The target was a bacterial protein of the Sel1 repeat family, possibly a single domain of it. The binding site lay mostly on helices and combined aromatic side chains, small nonpolar ones and charges of both signs. The binder was a nanobody of 115 residues.

Target sequence: MDAYKRGDYQAAVREWRPLAAQGNARAQLNLGSMYIQGLGVAQSDAEAVKWYRKSAEQGNAKAQYNLGRVYADDHGVAQSDTEAVKWYRMAAE

Starting nanobody: QVQLVESGGGLVQAGGSLRLSCAASGFTFPIPAMYWYRQAPGKEREWVAAIIVKRGHTEYADSVKGRFTISRDNAKNTVYLQMNSLKPEDTAVYYCYVVSDGLYWGQGTQVTVSA

Predicted structure:
């Protein structure tokens, strides 16, 4: 997304949000990453996990990796190494 | 450049033991998880074991529980698979799989268990 590359994170979120709502897995991944970092939106681990999960359930490997990370590090979900292993495995398979 | 190098495979009689190593080099990002997979002739690649680096949490496929142990050298980016009480059905190419800033596979090492 050109807005993200320019550092206009609010514009990037405005572009990705409708795509993410329509089921675009890459937009869902990107939106989740914006919530993790608080770029263009107020920081929220819970919102990040919600969007990462939607993208990961569609098979997006980067989202599956990121979901594994949030479970390993207790970001917006209860810490679970078992869940982290599961999602990291899905990113492999 | 990122490299994963498996070693320690070979031919062993049933009931024997082998220790596999996977040396990871060239990574500039943390490695939160390391895995072993295997692929027997004519079968799909299957998960064997996993370790979460931060807490040392390990998990195993049911078929290897109690016989295989995954471990990691904290001073090196090296993961090990200690394989005891080997069976002919453990015959496979064993692959290292590493999670970092991406998903990485090694080239594999052959393990052959004869009756």
């Amino acid at each position: 997304m050109d807005a993200y590359k320019r550092g206009d994170y609010q514009a990037a979120v405005r572009e990705w949000r409708p795509l993410a709502a329509q089921g675009n897995a890459r937009a869902q991944l990107n939106l989740g990453s914006m919530y993790i970092q608080g770029l263009g939106v107020a920081q929220s681990d819970a919102e990040a996990v919600k969007w990462y999960r939607k993208s990961a359930e569609q098979g997006n490997a980067k989202a599956q990796y990121n979901l594994g990370r949030v479970y390993a590090d207790d970001h917006g979900v209860a810490q679970s190494d078992t869940e982290a292993v599961k999602w990291y495995r899905m990113a492999a398979e | 450049q990122v490299q994963l190098v498996e070693s320690g495979g070979g031919l062993v009689q049933a009931g024997g033991s082998l220790r596999l190593s996977c040396a990871a080099s060239g990574f500039t990002f943390p490695i939160p998880a390391m895995y072993w997979y295997r692929q027997a002739p004519g079968k799909e690649r299957e998960w064997v074991a996993a370790i979460i680096v931060k807490r040392g949490h390990t998990e195993y496929a049911d078929s290897v529980k109690g016989r295989f142990t995954i471990s990691r050298d904290n001073a090196k980016n090296t993961v090990y698979l200690q394989m005891n009480s080997l069976k002919p059905e453990d015959t496979a190419v064993y692959y290292c799989y590493v999670v970092s800033d991406g998903l990485y596979w090694g080239q594999g090492t052959q393990v052959t268990v004869s009756a």

Residues are numbered sequentially along each chain, not by an antibody convention. Every structure here was predicted, and every verdict on binding was computed from those structures rather than measured.

## Mutant 1: position 100

Serine 100, in the binder's CDR3 loop, was changed to aspartate. Its backbone had hydrogen-bonded to target Tyr65. All told, the variant was predicted to bind more weakly than the starting design. It could not be placed reliably on the target, so the cause was unclear, though the added charge may have been unwelcome.

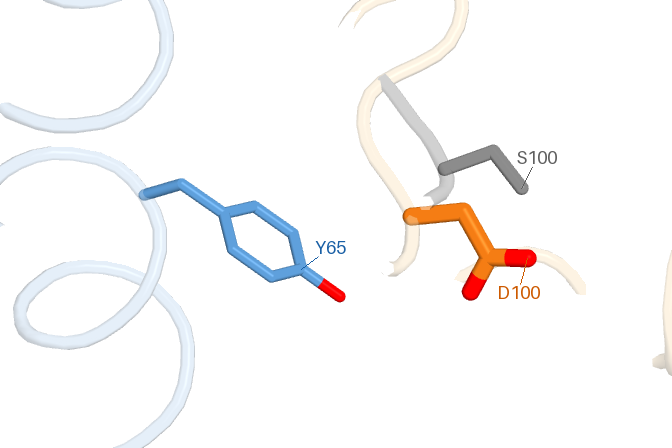
Serine 100 to aspartate beside target Tyr65, with the old side chain in gray, the new one in orange and target residues in blue. Each close-up shows one of several predicted models, with close polar atoms joined by dashes; the discussion ignores those that don't recur across predictions.

## Mutant 2: position 97

Tyrosine 97 in CDR3 became leucine. The tyrosine had hydrogen-bonded to the target backbone at Tyr88 and Ala92 and rested against Ala92. Predicted binding after the mutation was about unchanged, and the starting design was retained. Leu97 only grazed target Ala92, but binder Leu103 now packed there, perhaps making up the difference.

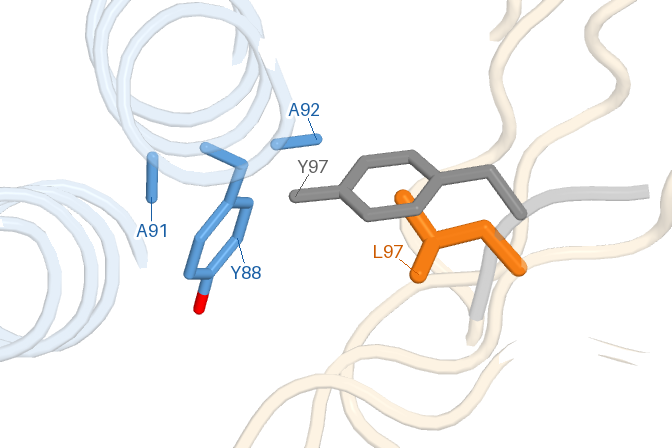
Tyrosine 97 to leucine, with target Tyr88, Ala91 and Ala92.

## Mutant 3: position 35

Tyrosine 35 in CDR1 became arginine. It had lain against target Tyr88 and Arg89 and hydrogen-bonded to the backbone of Val85. The variant's modelled engagement with the target faded sharply. No dependable binding arrangement emerged. Plausibly, arginine lacked the ring needed for packing and brought a positive charge too close to target Arg89.

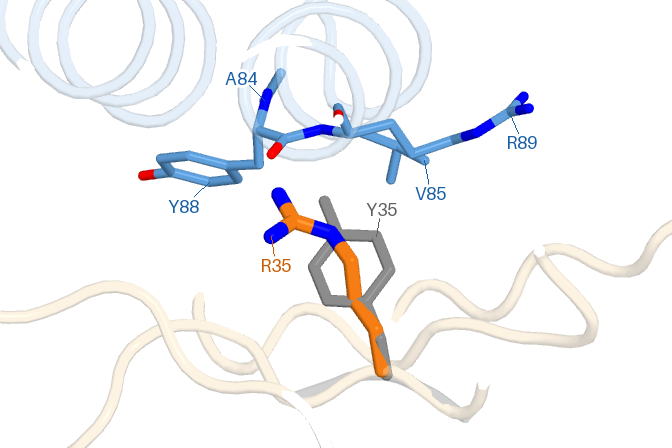
Tyrosine 35 to arginine, laid onto the earlier design's pose, with target Ala84, Val85, Tyr88 and Arg89.

## Mutant 4: positions 32 and 97

This mutant combined proline 32 to serine, in CDR1, with tyrosine 97 to isoleucine. The proline had touched target Tyr88, and the tyrosine had bonded to the backbone of Tyr88 and Ala92. Predicted binding got better, making this the best design so far, and both mutations were carried forward.

Ser32 lay against target Arg69, while Ile97 made no lasting contact. Binder Tyr35 and Tyr37 gained hydrogen bonds to the backbone of target Tyr88 and Arg89, respectively. The backbone of binder Ser100 bonded to Arg69, and binder Val99 left Tyr65. The interface seemed to have resettled, but this mutant could not separate the two mutations' effects.

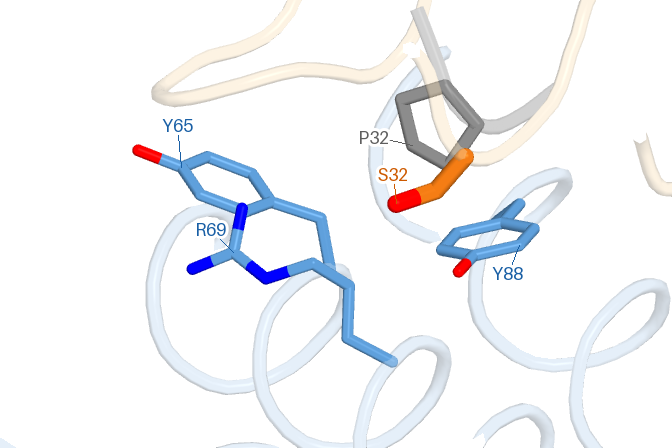
Proline 32 to serine, with target Tyr65, Arg69 and Tyr88.

## Mutant 5: position 59

Glutamate 59 in CDR2 became threonine. It had hydrogen-bonded to target Thr82 and packed against Thr82 and Val85. The variant's predicted grip was far looser than that of the best design so far. Its placement was uncertain, but threonine was probably too short to reproduce the glutamate's hydrogen bond.

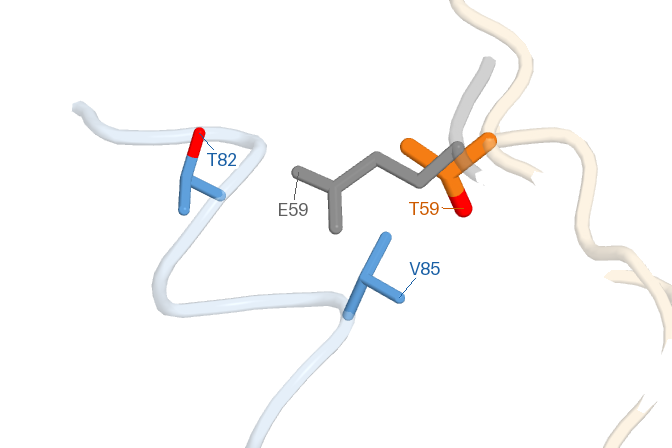
Threonine in place of glutamate 59, with target Thr82 and Val85.

## Mutant 6: position 32

Serine 32, which rested on target Arg69, was changed back to proline while Ile97 stayed. All told, this variant was expected to bind more weakly. Pro32 only brushed target Arg69 and Tyr88, although binder Val99 and Ser100 regained contact with Tyr65 and binder Arg55 packed against Asp81. The reversal suggested that serine had contributed to the earlier gain, perhaps because proline's rigid ring hindered the approach to Arg69.

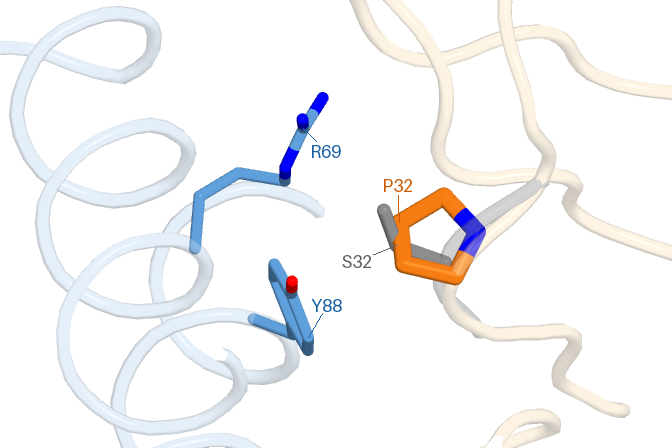
Serine 32 to proline, with target Arg69 and Tyr88.

## Mutant 7: position 59

Glutamate 59, the partner of target Thr82 and Val85, was next changed to isoleucine. Computed binding was reduced, and the complex had no trustworthy arrangement. Isoleucine offered nonpolar surface but no side-chain hydrogen bond. Taken with threonine, it suggested that short, branched residues could not replace a long polar one here.

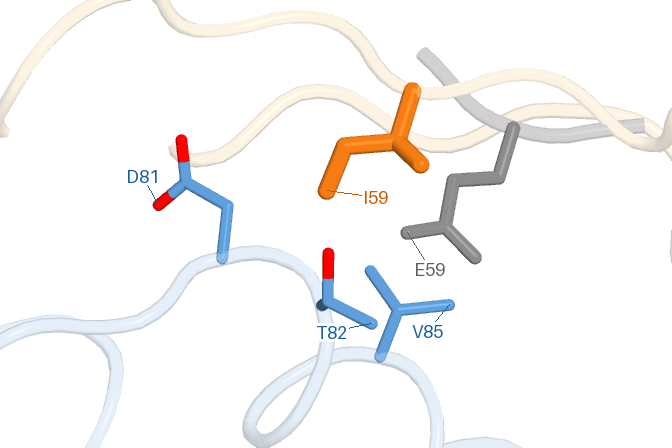
Glutamate 59 to isoleucine, with target Asp81, Thr82 and Val85.

## Mutant 8: position 55

Arginine 55 in CDR2 became serine. It had formed a salt bridge with target Asp81, hydrogen-bonded to the backbone of Ala72 and touched Gln79. Predicted engagement remained roughly steady, and the mutation was not kept. Ser55 hydrogen-bonded to Asp81, so a small hydroxyl group could apparently stand in for the charged contact.

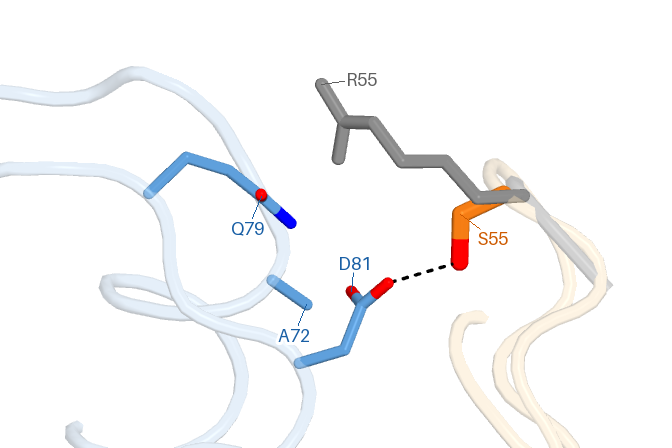
Arginine 55 to serine, with target Ala72, Gln79 and Asp81.

## Mutant 9: position 52

Isoleucine 52 in CDR2, nestled against target Asp81, Val85 and Tyr88, became tryptophan. Here predicted binding got much worse. No credible placement was found, most likely because the large double ring did not fit a space that isoleucine already filled.

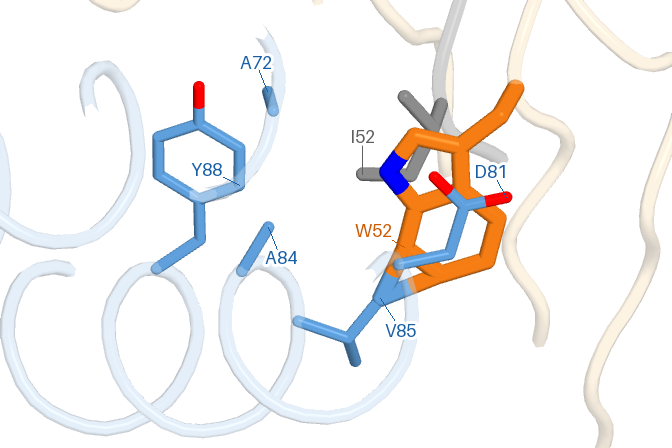
Isoleucine 52 to tryptophan, with target Ala72, Asp81, Ala84, Val85 and Tyr88.

## Mutant 10: position 55

Arginine 55, which reached target Ala72, Gln79 and Asp81, was changed to threonine. The modelled grip was looser than before. Thr55 hydrogen-bonded to Asp81, as serine had, and also packed against it. These contacts did not explain why threonine fared worse than serine.

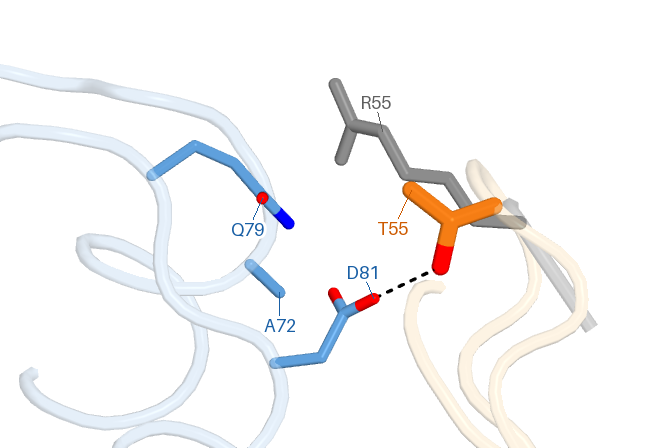
Arginine 55 to threonine, with target Ala72, Gln79 and Asp81.

## Mutant 11: positions 55 and 103

Arginine 55 to serine was paired with leucine 103 to tyrosine, in CDR3. The arginine had held target Ala72, Gln79 and Asp81, and the leucine had lain against Tyr65, Ala91 and Ala92. All told, the variant was predicted to bind far more weakly. It could not be positioned with confidence. Since Ser55 alone had been tolerated, suspicion fell on Tyr103, whose ring may have crowded the target's two alanines.

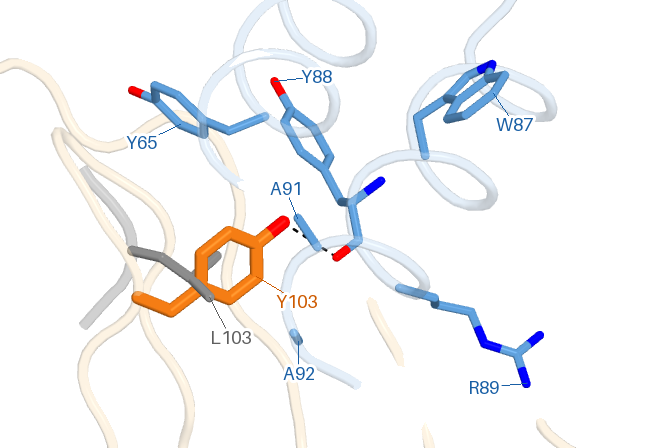
Leucine 103 to tyrosine, with target Tyr65, Trp87, Tyr88, Arg89, Ala91 and Ala92.

## Mutant 12: position 35

Tyrosine 35 became phenylalanine. In the best design so far, it had packed against target Tyr88 and Ala92 and hydrogen-bonded to the backbone of Tyr88. Predicted binding improved, and the mutation was carried forward.

Phe35 packed against target Tyr88 and Arg89. Binder Ser100 lost its bond to Arg69 and binder Leu103 left Tyr65, so the gain did not come from simply adding contacts. The ring seemed to be what mattered. A hydroxyl pays a price for leaving water, and its hydrogen bond may not have repaid that cost.

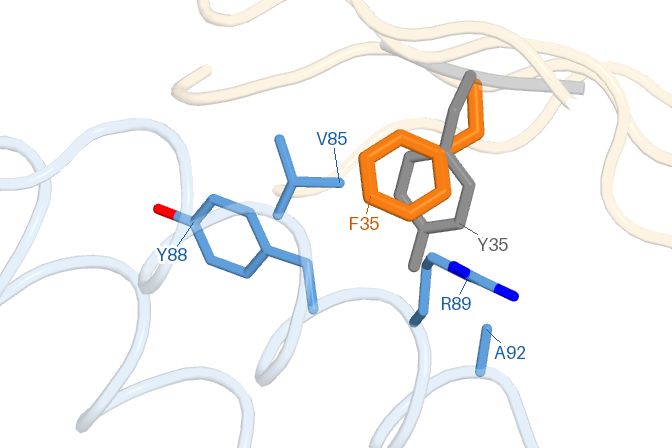
Tyrosine 35 to phenylalanine, with target Val85, Tyr88, Arg89 and Ala92.

## Mutant 13: position 32

Serine 32, by now only skimming target Arg69 and Tyr88, became leucine. The variant's computed engagement intensified, and it became the best design so far.

Leu32 packed against target Arg69. Binder Arg55 gained packing on Asp81, binder Leu103 returned to Tyr65, and the backbone hydrogen bond to Tyr65 passed from binder Asp101 to Ser100. Arginine has a hydrocarbon stem beneath its charged tip, and leucine probably covered it better than serine or proline could.

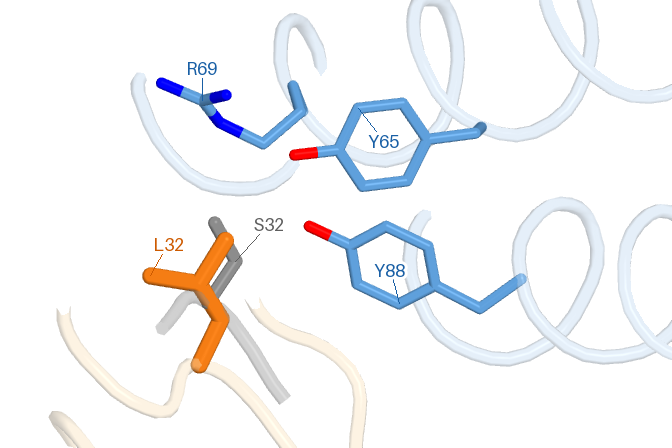
Serine 32 to leucine, with target Tyr65, Arg69 and Tyr88.

## Mutant 14: position 56

Glycine 56 in CDR2, which had no consistent contact with the target, became aspartate. Predicted binding stayed about where it was, and glycine was retained. Asp56 did not engage the target either, which probably explained why the new charge mattered so little.

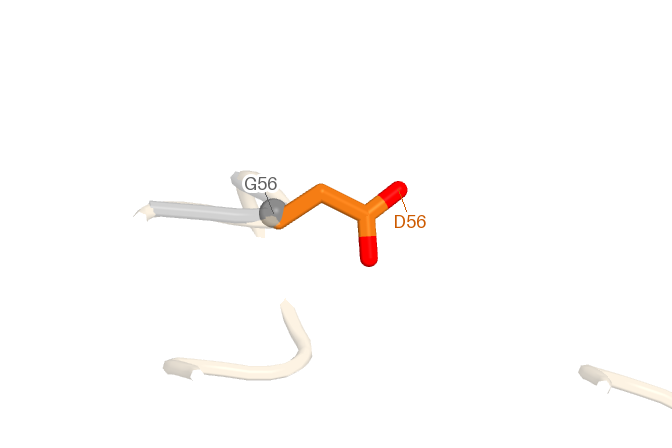
Glycine 56 to aspartate, with no target residue close enough to be drawn.

## Mutant 15: positions 55 and 102

Arginine 55 to lysine was combined with glycine 102 to arginine, in CDR3. Arg55 had bonded to target Asp81 and the backbone of Ala72, while Gly102 had only grazed Tyr65. The predicted grip was much looser than before.

Lys55 hydrogen-bonded to target Gln79 and made no salt bridge with Asp81, despite its positive charge. Arg102 scarcely reached Tyr65, and binder Phe29 came away from Arg69. Either the lost Asp81 contact or the replacement of a flexible glycine could have been responsible.

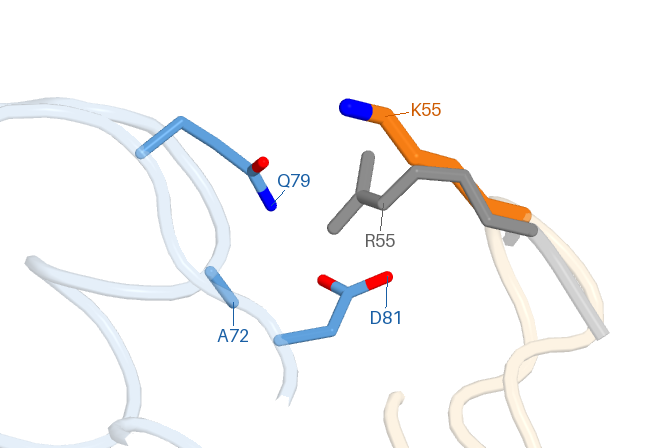
Arginine 55 to lysine, with target Ala72, Gln79 and Asp81.

## Mutant 16: position 33

Alanine 33 in CDR1, which sat against target Tyr88, became tyrosine. All told, the variant was expected to bind far more weakly.

Tyr33 touched target Ala72, Ala84, Val85 and Tyr88 and hydrogen-bonded to Asp81, and the backbone of binder Gly102 bonded to Tyr65. However, binder Ile52 lost Tyr88 and binder Leu103 lost Tyr65. The large ring probably made its contacts by displacing neighbors that had fitted better.

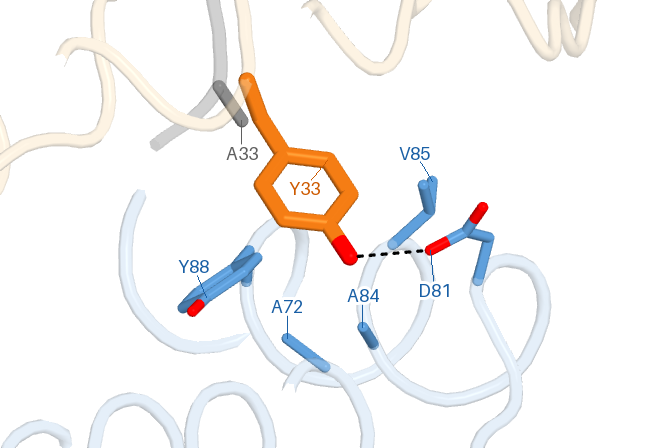
Alanine 33 to tyrosine, with target Ala72, Asp81, Ala84, Val85 and Tyr88.

## Mutant 17: position 99

Valine 99 in CDR3, packed against target Tyr65 and Tyr88, became phenylalanine. Modelled binding was reduced. Phe99 touched the same tyrosines, while binder Arg55 lost its packing on Asp81. The extra bulk found no new partner and may have nudged the binder out of position.

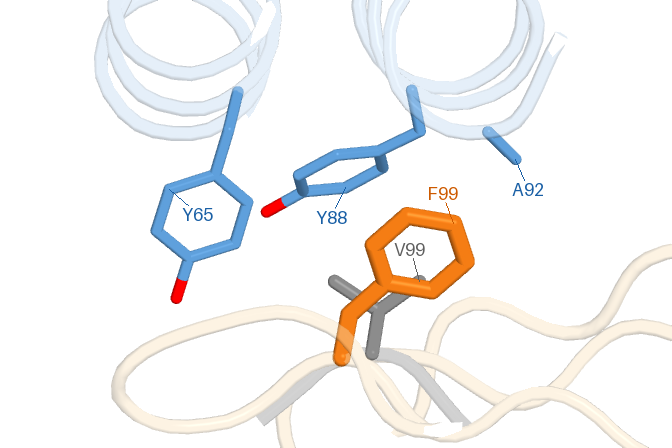
Valine 99 to phenylalanine, with target Tyr65, Tyr88 and Ala92.

## Mutant 18: positions 101 and 103

Aspartate 101 to asparagine was paired with leucine 103 to glutamine, both in CDR3. The aspartate had just brushed target Tyr65, and the leucine had covered Tyr65, Ala91 and Ala92. Predicted engagement faded, so neither mutation was kept.

Asn101 made no stable contact. Gln103 hydrogen-bonded to the backbone of target Ala91 and still touched Ala92, but no longer packed on Tyr65 or Ala91. Lost nonpolar packing was a plausible cause, although neither mutation was tested alone.

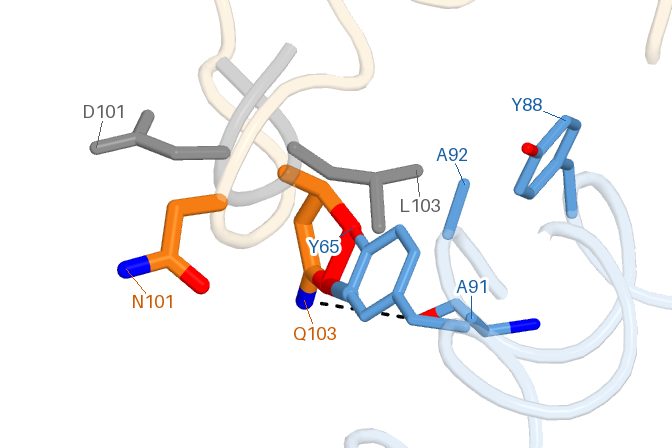
Leucine 103 to glutamine and aspartate 101 to asparagine, with target Tyr65, Tyr88, Ala91 and Ala92.

## The resulting design and its target

The best design overall was mutant 13, which differed from the start by proline 32 to leucine, tyrosine 35 to phenylalanine and tyrosine 97 to isoleucine. It was predicted to bind far better than the starting nanobody, with moderate confidence in the modelled interface.

Final sequence: QVQLVESGGGLVQAGGSLRLSCAASGFTFPILAMFWYRQAPGKEREWVAAIIVKRGHTEYADSVKGRFTISRDNAKNTVYLQMNSLKPEDTAVYYCIVVSDGLYWGQGTQVTVSA

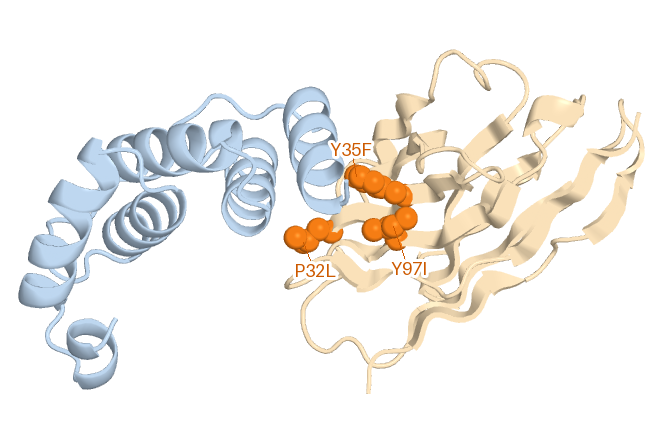
The whole final complex, with the target in pale blue, the binder in pale orange and the side chains that differ from the start as orange spheres.

The predictions favored a close-fitting nonpolar center around target Val85 and Tyr88. On the binder, this meant phenylalanine at 35, small alanine at 33, and compact isoleucine and valine at 52 and 99. Leucine suited position 32, joining binder Phe29 against target Arg69, and it appeared to suit position 103, over target Tyr65, Ala91 and Ala92. The framework contributed too, with binder Tyr37 and Trp47 at target Arg89 and binder Trp105 at Ala92.

Around that center, the predictions favored particular polar partners: binder Glu59 for target Thr82, and arginine at 55 for target Asp81, with serine a tolerated substitute. Binder positions 56 and 97 needed no steady target contact. The changes to avoid, by these predictions, were large rings at 33, 52, 99 and probably 103, arginine at 35, aspartate at 100, proline at 32, threonine at 55, and short, branched side chains at 59.